# Mutations in a minibinder against an S-protein homolog

The target is an S-protein homolog from Cucurbitaceae.

Target sequence: MESVNPLCFILLLGLGSNMLMKPCFAQPTESKVQLPFSRWQVTIYNHMIDSTLMVHCKSKDNDLGRHEIKQGDNYFLKFKENIWQTTQFWCHFSSKYGQVTGDVFWPEEGSRLSDECNDHNCVWSAQDGGIFLLRGSINSYQLAYPWKK

Starting binder sequence: DDEENMSLADLVEVMFFEFLQDLGVDIDDVDFVIAQNKDELVLNIKVKGKLAKAVKKLAKAAEKIVKKTGGNKAKSVKLIRKELKKEKKKLQ

The two are predicted to dock like this:
């Protein structure tokens, strides 16, 4: 069990010390959970002018269900990448402009999504033209999946 | 203050992992995906063995709590901790 703070942790890597559970509330890093593999976040904003976003995301082993995201709100998912680095999430998106299904997290085999994700947060934006990826490398949105009617 | 800066999803993850660790579960064996919007939480957490049913029920209870509080962080955390503590006593 290892953590950045030797008293705390504690977390997935540093959990297991009974000393850290209670008196550690006064410590800045008590009970934090850390894993040897990076945790990831996918964030999906609804930046459309006047539409609700329906989002339904899945992975091989997870169905996260259908959710309505109001204009100006967001939806995010957090997960641990599997040790085989095959973790993939795809989402079905629907709005008054149409619908589209596309990947929002994928393995690094061909396209390096991780280069565009600041702090392991891959940011997507539903806009009137479709689903855009925030390219963190250039700090700019790029259309990835146009709406289909 | 770290809790004030943490999302509800982060706090739920920490609370569930602390619960599992206290019960002797190897965290590396836990499959965890959590999703959130403003007032909804989806908590997919899978563990092996005899705790699997209890963990699934607790995850569903946490989802219900978040829906009932409208995603209120302080209320949700308080109620979820209460459910986890109650279940831990039964399992120990």
């Amino acid at each position: 069990m290892e953590s950045v703070n030797p008293l705390c942790f504690i977390l997935l890597l540093g959990l297991g010390s009974n000393m850290l559970m209670k008196p550690c509330f006064a410590q800045p890093t008590e009970s934090k959970v850390q894993l040897p593999f990076s945790r990831w976040q996918v964030t999906i904003y609804n930046h459309m002018i006047d539409s609700t976003l329906m989002v339904h995301c899945k992975s091989k082993d997870n169905d996260l269900g259908r959710h309505e995201i109001k204009q100006g709100d967001n939806y995010f998912l957090k997960f641990k990448e599997n040790i085989w680095q095959t973790t993939q999430f795809w989402c079905h998106f629907s709005s008054k402009y149409g619908q589209v299904t596309g990947d929002v997290f994928w393995p690094e085999e061909g396209s390096r999504l991780s280069d565009e994700c600041n702090d392991h947060n891959c940011v997507w934006s539903a806009q009137d033209g479709g689903i855009f990826l925030l390219r963190g490398s250039i700090n700019s949105y790029q259309l990835a999946y146009p709406w289909k009617k | 203050d770290d809790e004030e800066n943490m999302s509800l999803a982060d706090l739920v993850e920490v609370m569930f992992f602390e619960f599992l660790q206290d019960l002797g579960v190897d965290i590396d064996d836990v499959d965890f995906v959590i999703a959130q919007n403003k007032d909804e939480l989806v908590l997919n957490i899978k563990v092996k063995g005899k705790l699997a049913k209890a963990v699934k029920k607790l995850a569903k209870a946490a989802e219900k709590i978040v829906k009932k509080t409208g995603g209120n962080k302080a209320k949700s955390v308080k109620l979820i901790r209460k459910e986890l503590k109650k279940e831990k006593k039964k399992l120990q």

All structures and changes in binding described here are predictions, not measurements.

## F17Y/N37V/K75A

In the starting binder, F17 in the first helix rests on target V33, N37 in the first strand meets target I69 and Y75, and K75 has no stable target contact. The mutations are predicted to improve binding, and this becomes the working design. The binder shifts: V37 lies against target H67 and Y75, binder K38 gains a salt bridge to target D73, and neither Y17 nor A75 makes lasting contact. Valine plausibly suits a strand facing aromatic rings, although its contribution is not isolated.

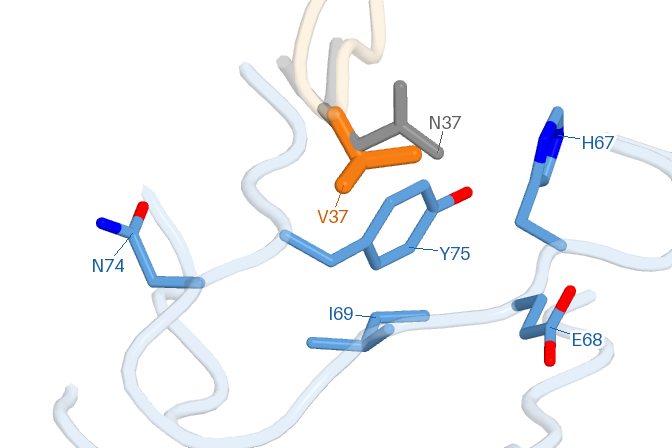
N37V beside target H67, I69 and Y75, with the old side chain gray, the new one orange and target residues blue. Throughout, dashed lines are the polar contacts of just the one model drawn; the discussion ignores those that don't recur across predictions.

## K38A/V42N

Binder K38 reaches target D73 from a loop, while V42 in the second strand covers target L64. The predicted effect is strongly negative. The binder can no longer be placed reliably, perhaps because a polar amide suits the target leucine poorly and the salt bridge is removed too.

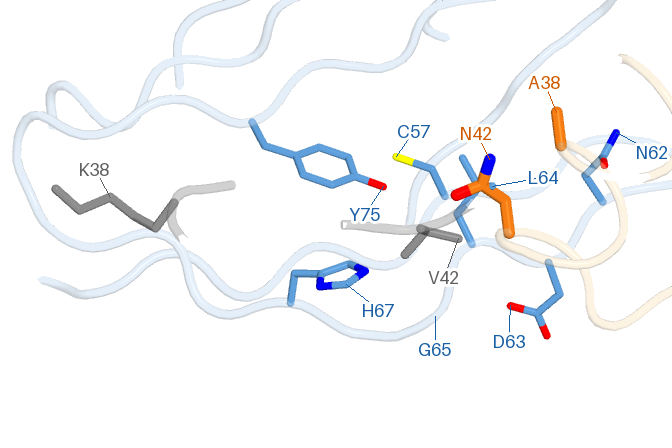
K38A/V42N laid onto the earlier design's pose, near target L64, H67 and Y75.

## E3Q/A35R

Binder E3 has no regular partner, whereas A35 in the first strand sits against target Y75 and L77. This design ranks far lower. R35 hydrogen-bonds to the backbone of target L64, but the binder moves and its V42 loses that leucine. A long, charged side chain probably fits this hydrophobic patch badly.

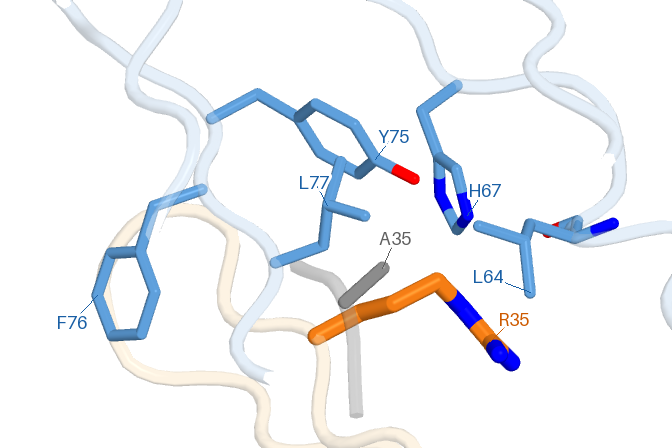
A35R among target L64, Y75 and L77.

## I27V/D31N

Binder I27 and D31 only graze target K80 and N62, respectively. The pair is predicted to be harmless but is not kept. Both contacts stay marginal, suggesting that these peripheral positions accept conservative changes.

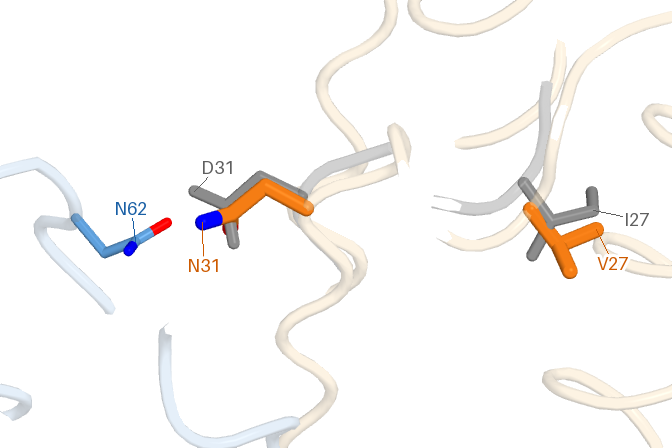
I27V/D31N with target N62.

## V14F/A35D/K38Y

Binder V14 lacks a stable contact, A35 faces target Y75 and L77, and K38 pairs with target D73. Together the mutations are expected to hurt. F14 reaches target V33, D35 hydrogen-bonds to target H67 and Y75, and Y38 to target D73, but the shifted binder's second strand loses target L64 and N62. The cost of burying aspartate may outweigh the new bonds.

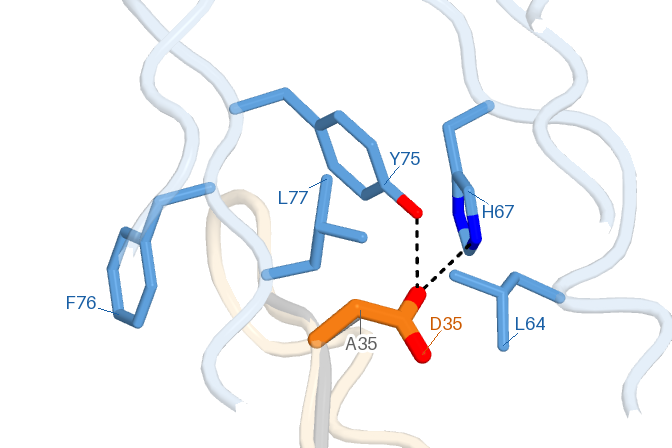
A35D near target H67, Y75 and L77.

## E13K/E40N

Binder E13 in the first helix forms a salt bridge with target R39, and E40 in the second strand hydrogen-bonds to target H67. These mutations are predicted to impair binding severely. In the altered pose, K13 has no stable partner and N40 scarcely reaches the histidine. Reversing the charge opposite an arginine is a likely cause.

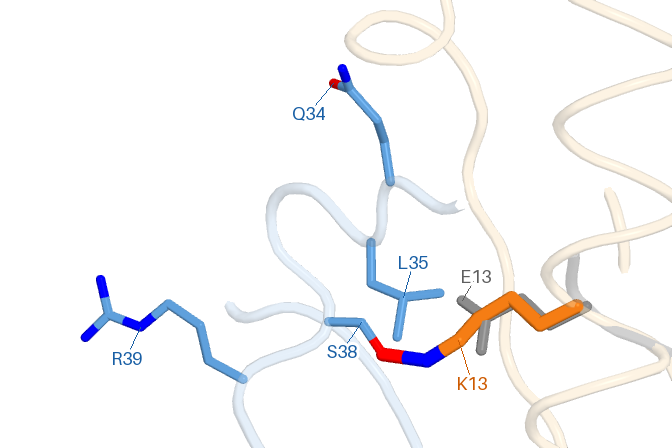
E13K near target L35 and R39.

## Y17Q/F32L/K38M

Binder Y17 makes no lasting contact, F32 skims target K78 through K80, and K38 pairs with target D73. The combination is predicted to be very harmful. The binder repositions, and none of the new residues engages the target consistently. Losing the lysine's charge may contribute, but the contacts do not explain so large a drop.

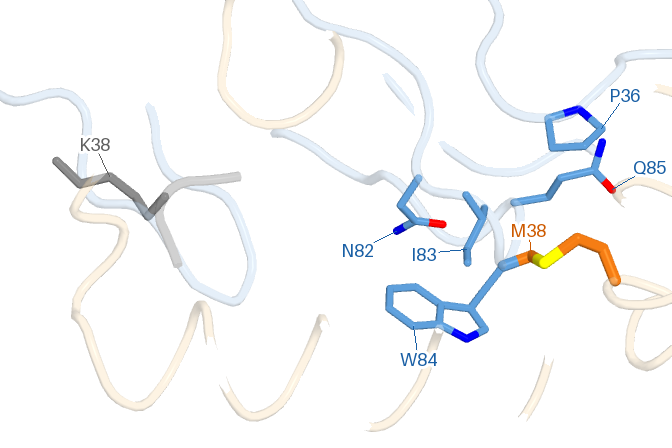
K38M with the old binder laid onto the new pose, near target P36, I83 and W84.

## D10S/A35L

Binder D10 forms a salt bridge with target K78, and A35 lies on target Y75 and L77. Predicted binding is essentially unchanged, and the working design stays. L35 adds target H67, and binder E13 takes over the bridge as the pose shifts. Binder K38 loses its salt bridge and E40 its hydrogen bond, so these appear dispensable when other contacts compensate.

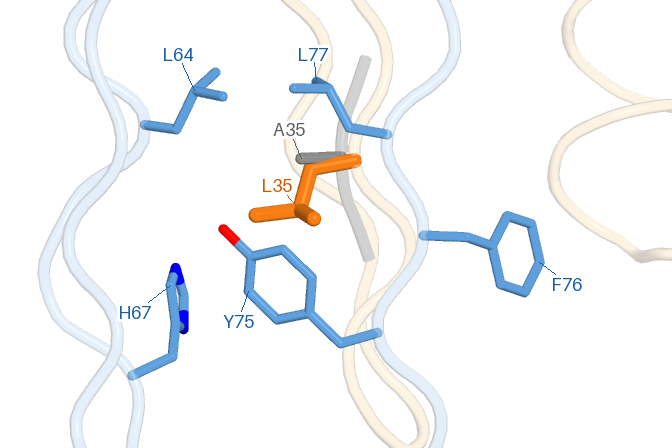
A35L against target H67, Y75 and L77.

## F32M/I34M/K38Q

Binder F32 is marginal, I34 meets target K78 through both side chain and backbone, and K38 pairs with target D73. The design ranks about level and is set aside. M32 stays marginal, M34 keeps the backbone hydrogen bond, and Q38 hydrogen-bonds to target D73. Together with new helix contacts at target V33 and P36, this may offset the lost charge pair.

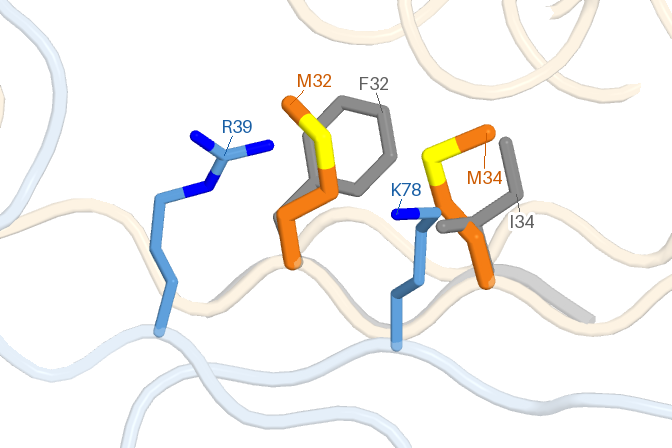
F32M/I34M with target R39 and K78.

## I34Y/K38N

Binder I34 lies along target K78, and K38 reaches target D73. Replacing both is expected to hurt considerably. Y34 keeps the backbone bond and spreads onto target F76, while binder A9 loses target F76 and K78, and N38 only brushes the surface. The bulky ring may displace the helix, and asparagine may be too short to hold the aspartate.

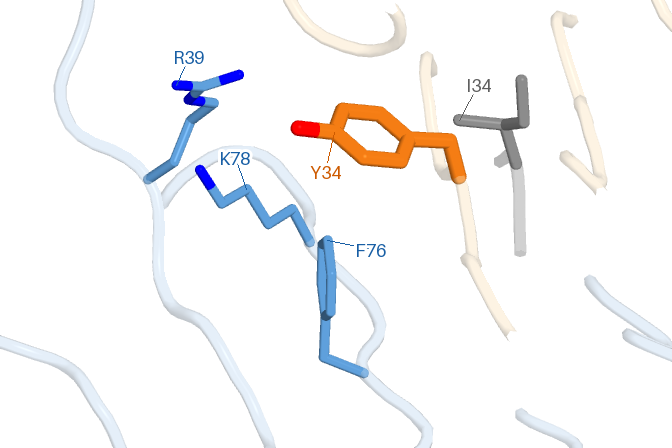
I34Y beside target R39, F76 and K78.

## Q36E/E40K

Binder Q36 pairs its backbone with target F76, and E40 hydrogen-bonds to target H67. Here the predicted effect is negative. Both interactions survive, so the local contacts offer little explanation, although binder D31 now approaches the like-charged target D61.

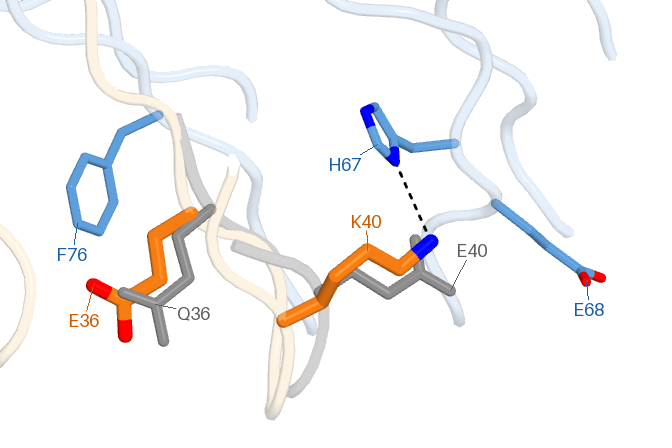
Q36E/E40K with target H67, E68 and F76.

## E3R/I27Y/I34V

Binder E3 has no stable partner, I27 grazes target K80, and I34 rests on target K78. The mutations are predicted to be neutral and are not carried forward. Y27 settles against target P36 and K80, V34 retains only the backbone bond, and R3 nears the like-charged target K32. Gains and losses may cancel.

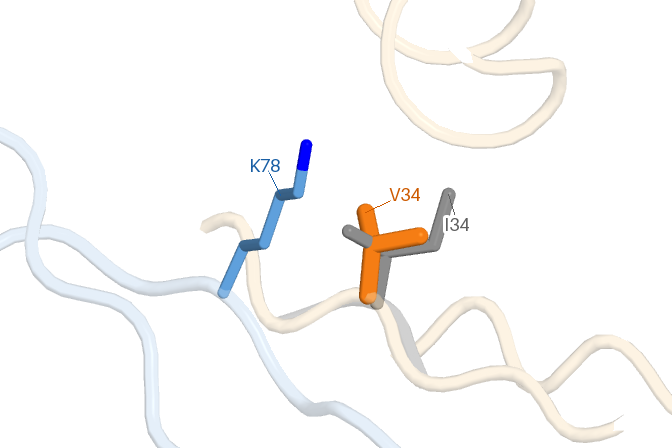
I34V beside target K78.

## V14L/A74K

Neither V14 in the binder's first helix nor A74 in its third contacts the target consistently. No appreciable change in binding is predicted, and the working design stands. L14 reaches target V33, Q34 and L35, while K74 remains unengaged. Extra contact with this target loop seems to add little.

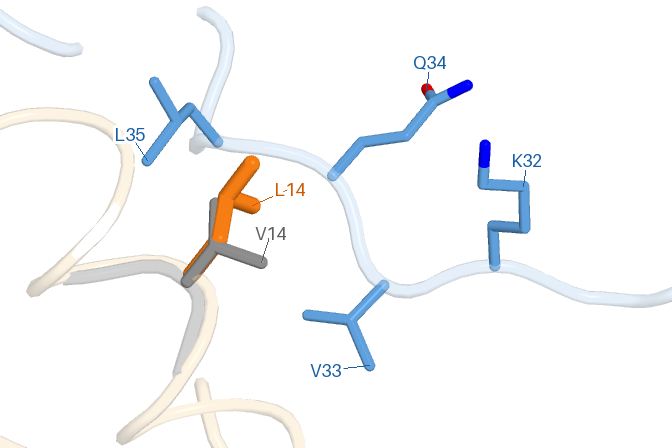
V14L near target V33, Q34 and L35.

## V33R/Q36D

In the binder's first strand, V33 nestles among target N62, L64 and F89, and Q36 pairs with target F76. The design ranks much lower. No reliable pose emerges. Arginine probably cannot be accommodated in this largely hydrophobic site, and aspartate, a poor strand former, may weaken the pairing.

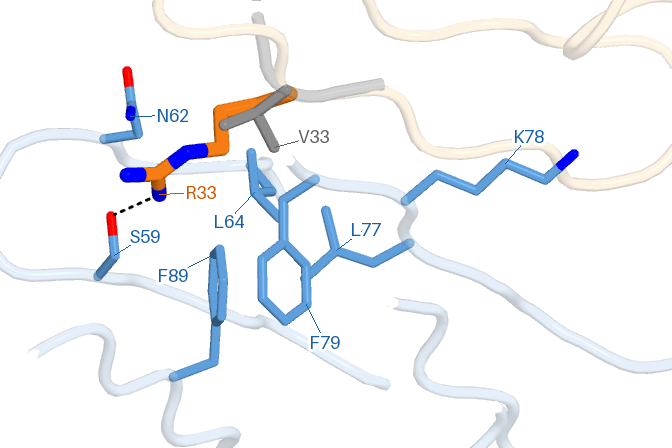
Binder V33R with target N62, L64, F79 and F89.

## V14Q/Y17L

Binder V14 and Y17 both lack persistent target contacts. Their replacement is predicted to be harmless, though it is not adopted. Q14 hydrogen-bonds to the backbone of target V33 and L17 leans on the same residue, again suggesting little reward from this loop.

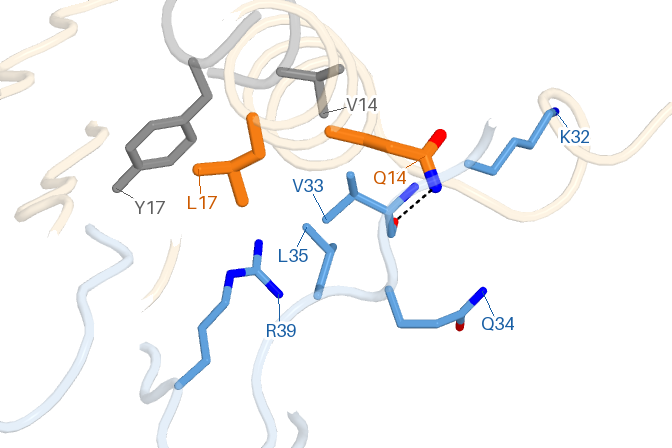
V14Q/Y17L near target K32, V33 and L35.

## K38N/E40N

Binder K38 and E40 engage target D73 and H67, respectively. The two asparagines are predicted to impair binding. The pose shifts, with N38 bonding instead to the backbone of target E68 and N40 losing steady contact. These shorter, neutral side chains may fail to reach the original partners.

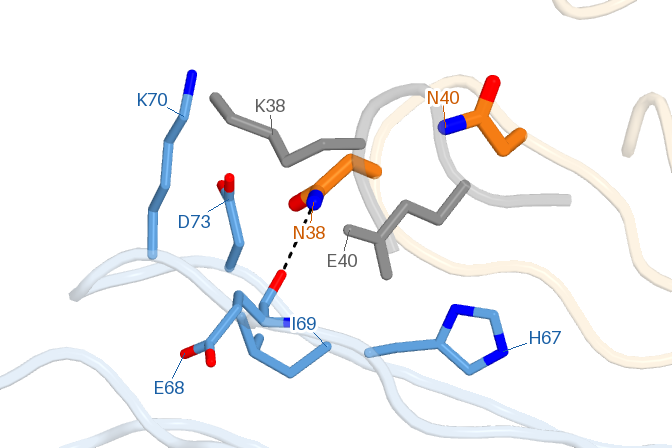
K38N/E40N near target H67, E68 and D73.

## I34V/L41M

Binder I34 pairs with target K78, while L41 in the second strand has no stable target contact. The mutations are predicted to be helpful and enter the working design. V34 preserves both backbone and side-chain contacts, and M41 stays off the target. Binder S7 gains a hydrogen bond to target K78 as A9 loses that lysine, and binder D10 reaches target L35. Subtle repacking within the binder could be responsible, but neither mutation is tested alone.

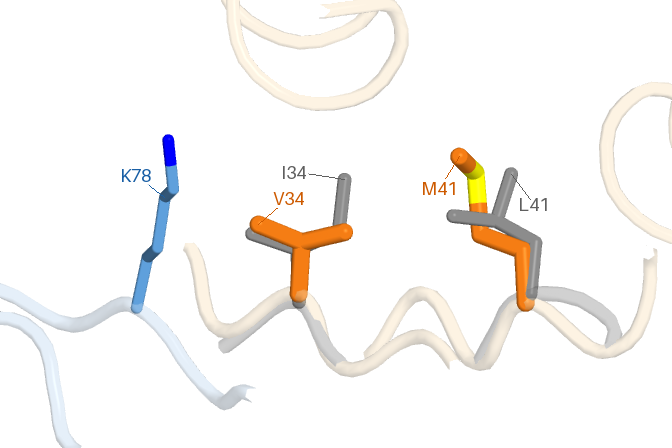
I34V/L41M with target K78.

## The final design: F17Y/I34V/N37V/L41M/K75A

The best design overall ranks higher than the start and has a confidently predicted interface.

Final binder sequence: DDEENMSLADLVEVMFYEFLQDLGVDIDDVDFVVAQVKDEMVLNIKVKGKLAKAVKKLAKAAEKIVKKTGGNKAASVKLIRKELKKEKKKLQ

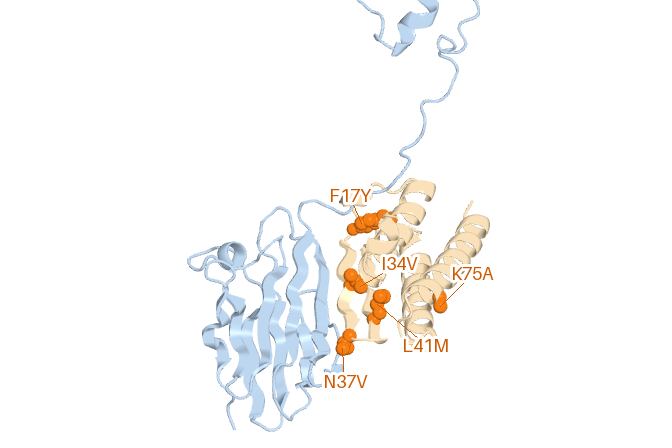
The final complex, with the target pale blue, the binder pale orange and side chains that differ from the start as orange spheres.

The predictions favor a binder strand whose positions 34 and 36 pair with the backbone of target K78 and F76. Because mutations come in groups, individual preferences are inferences. Binder positions 33, 35, 37 and 42 appear to need hydrophobic side chains over the surface around target L64, Y75 and L77: valine at 33, 37 and 42, and alanine or leucine at 35. Position 34 accepts valine, isoleucine or methionine, and glutamine suits 36.

Around this core, the predictions favor binder E13 opposite target R39, lysine or glutamine at binder 38 opposite target D73, and binder E40 beside target H67, although the last two contacts can be traded for others. Added contacts with the loop around target V33 bring no clear gain. The lower-ranking designs argue against charge at binder 33 or 35, an acid at 36, tyrosine at 34, lysine at 13 or 40, and asparagine at 38, 40 or 42.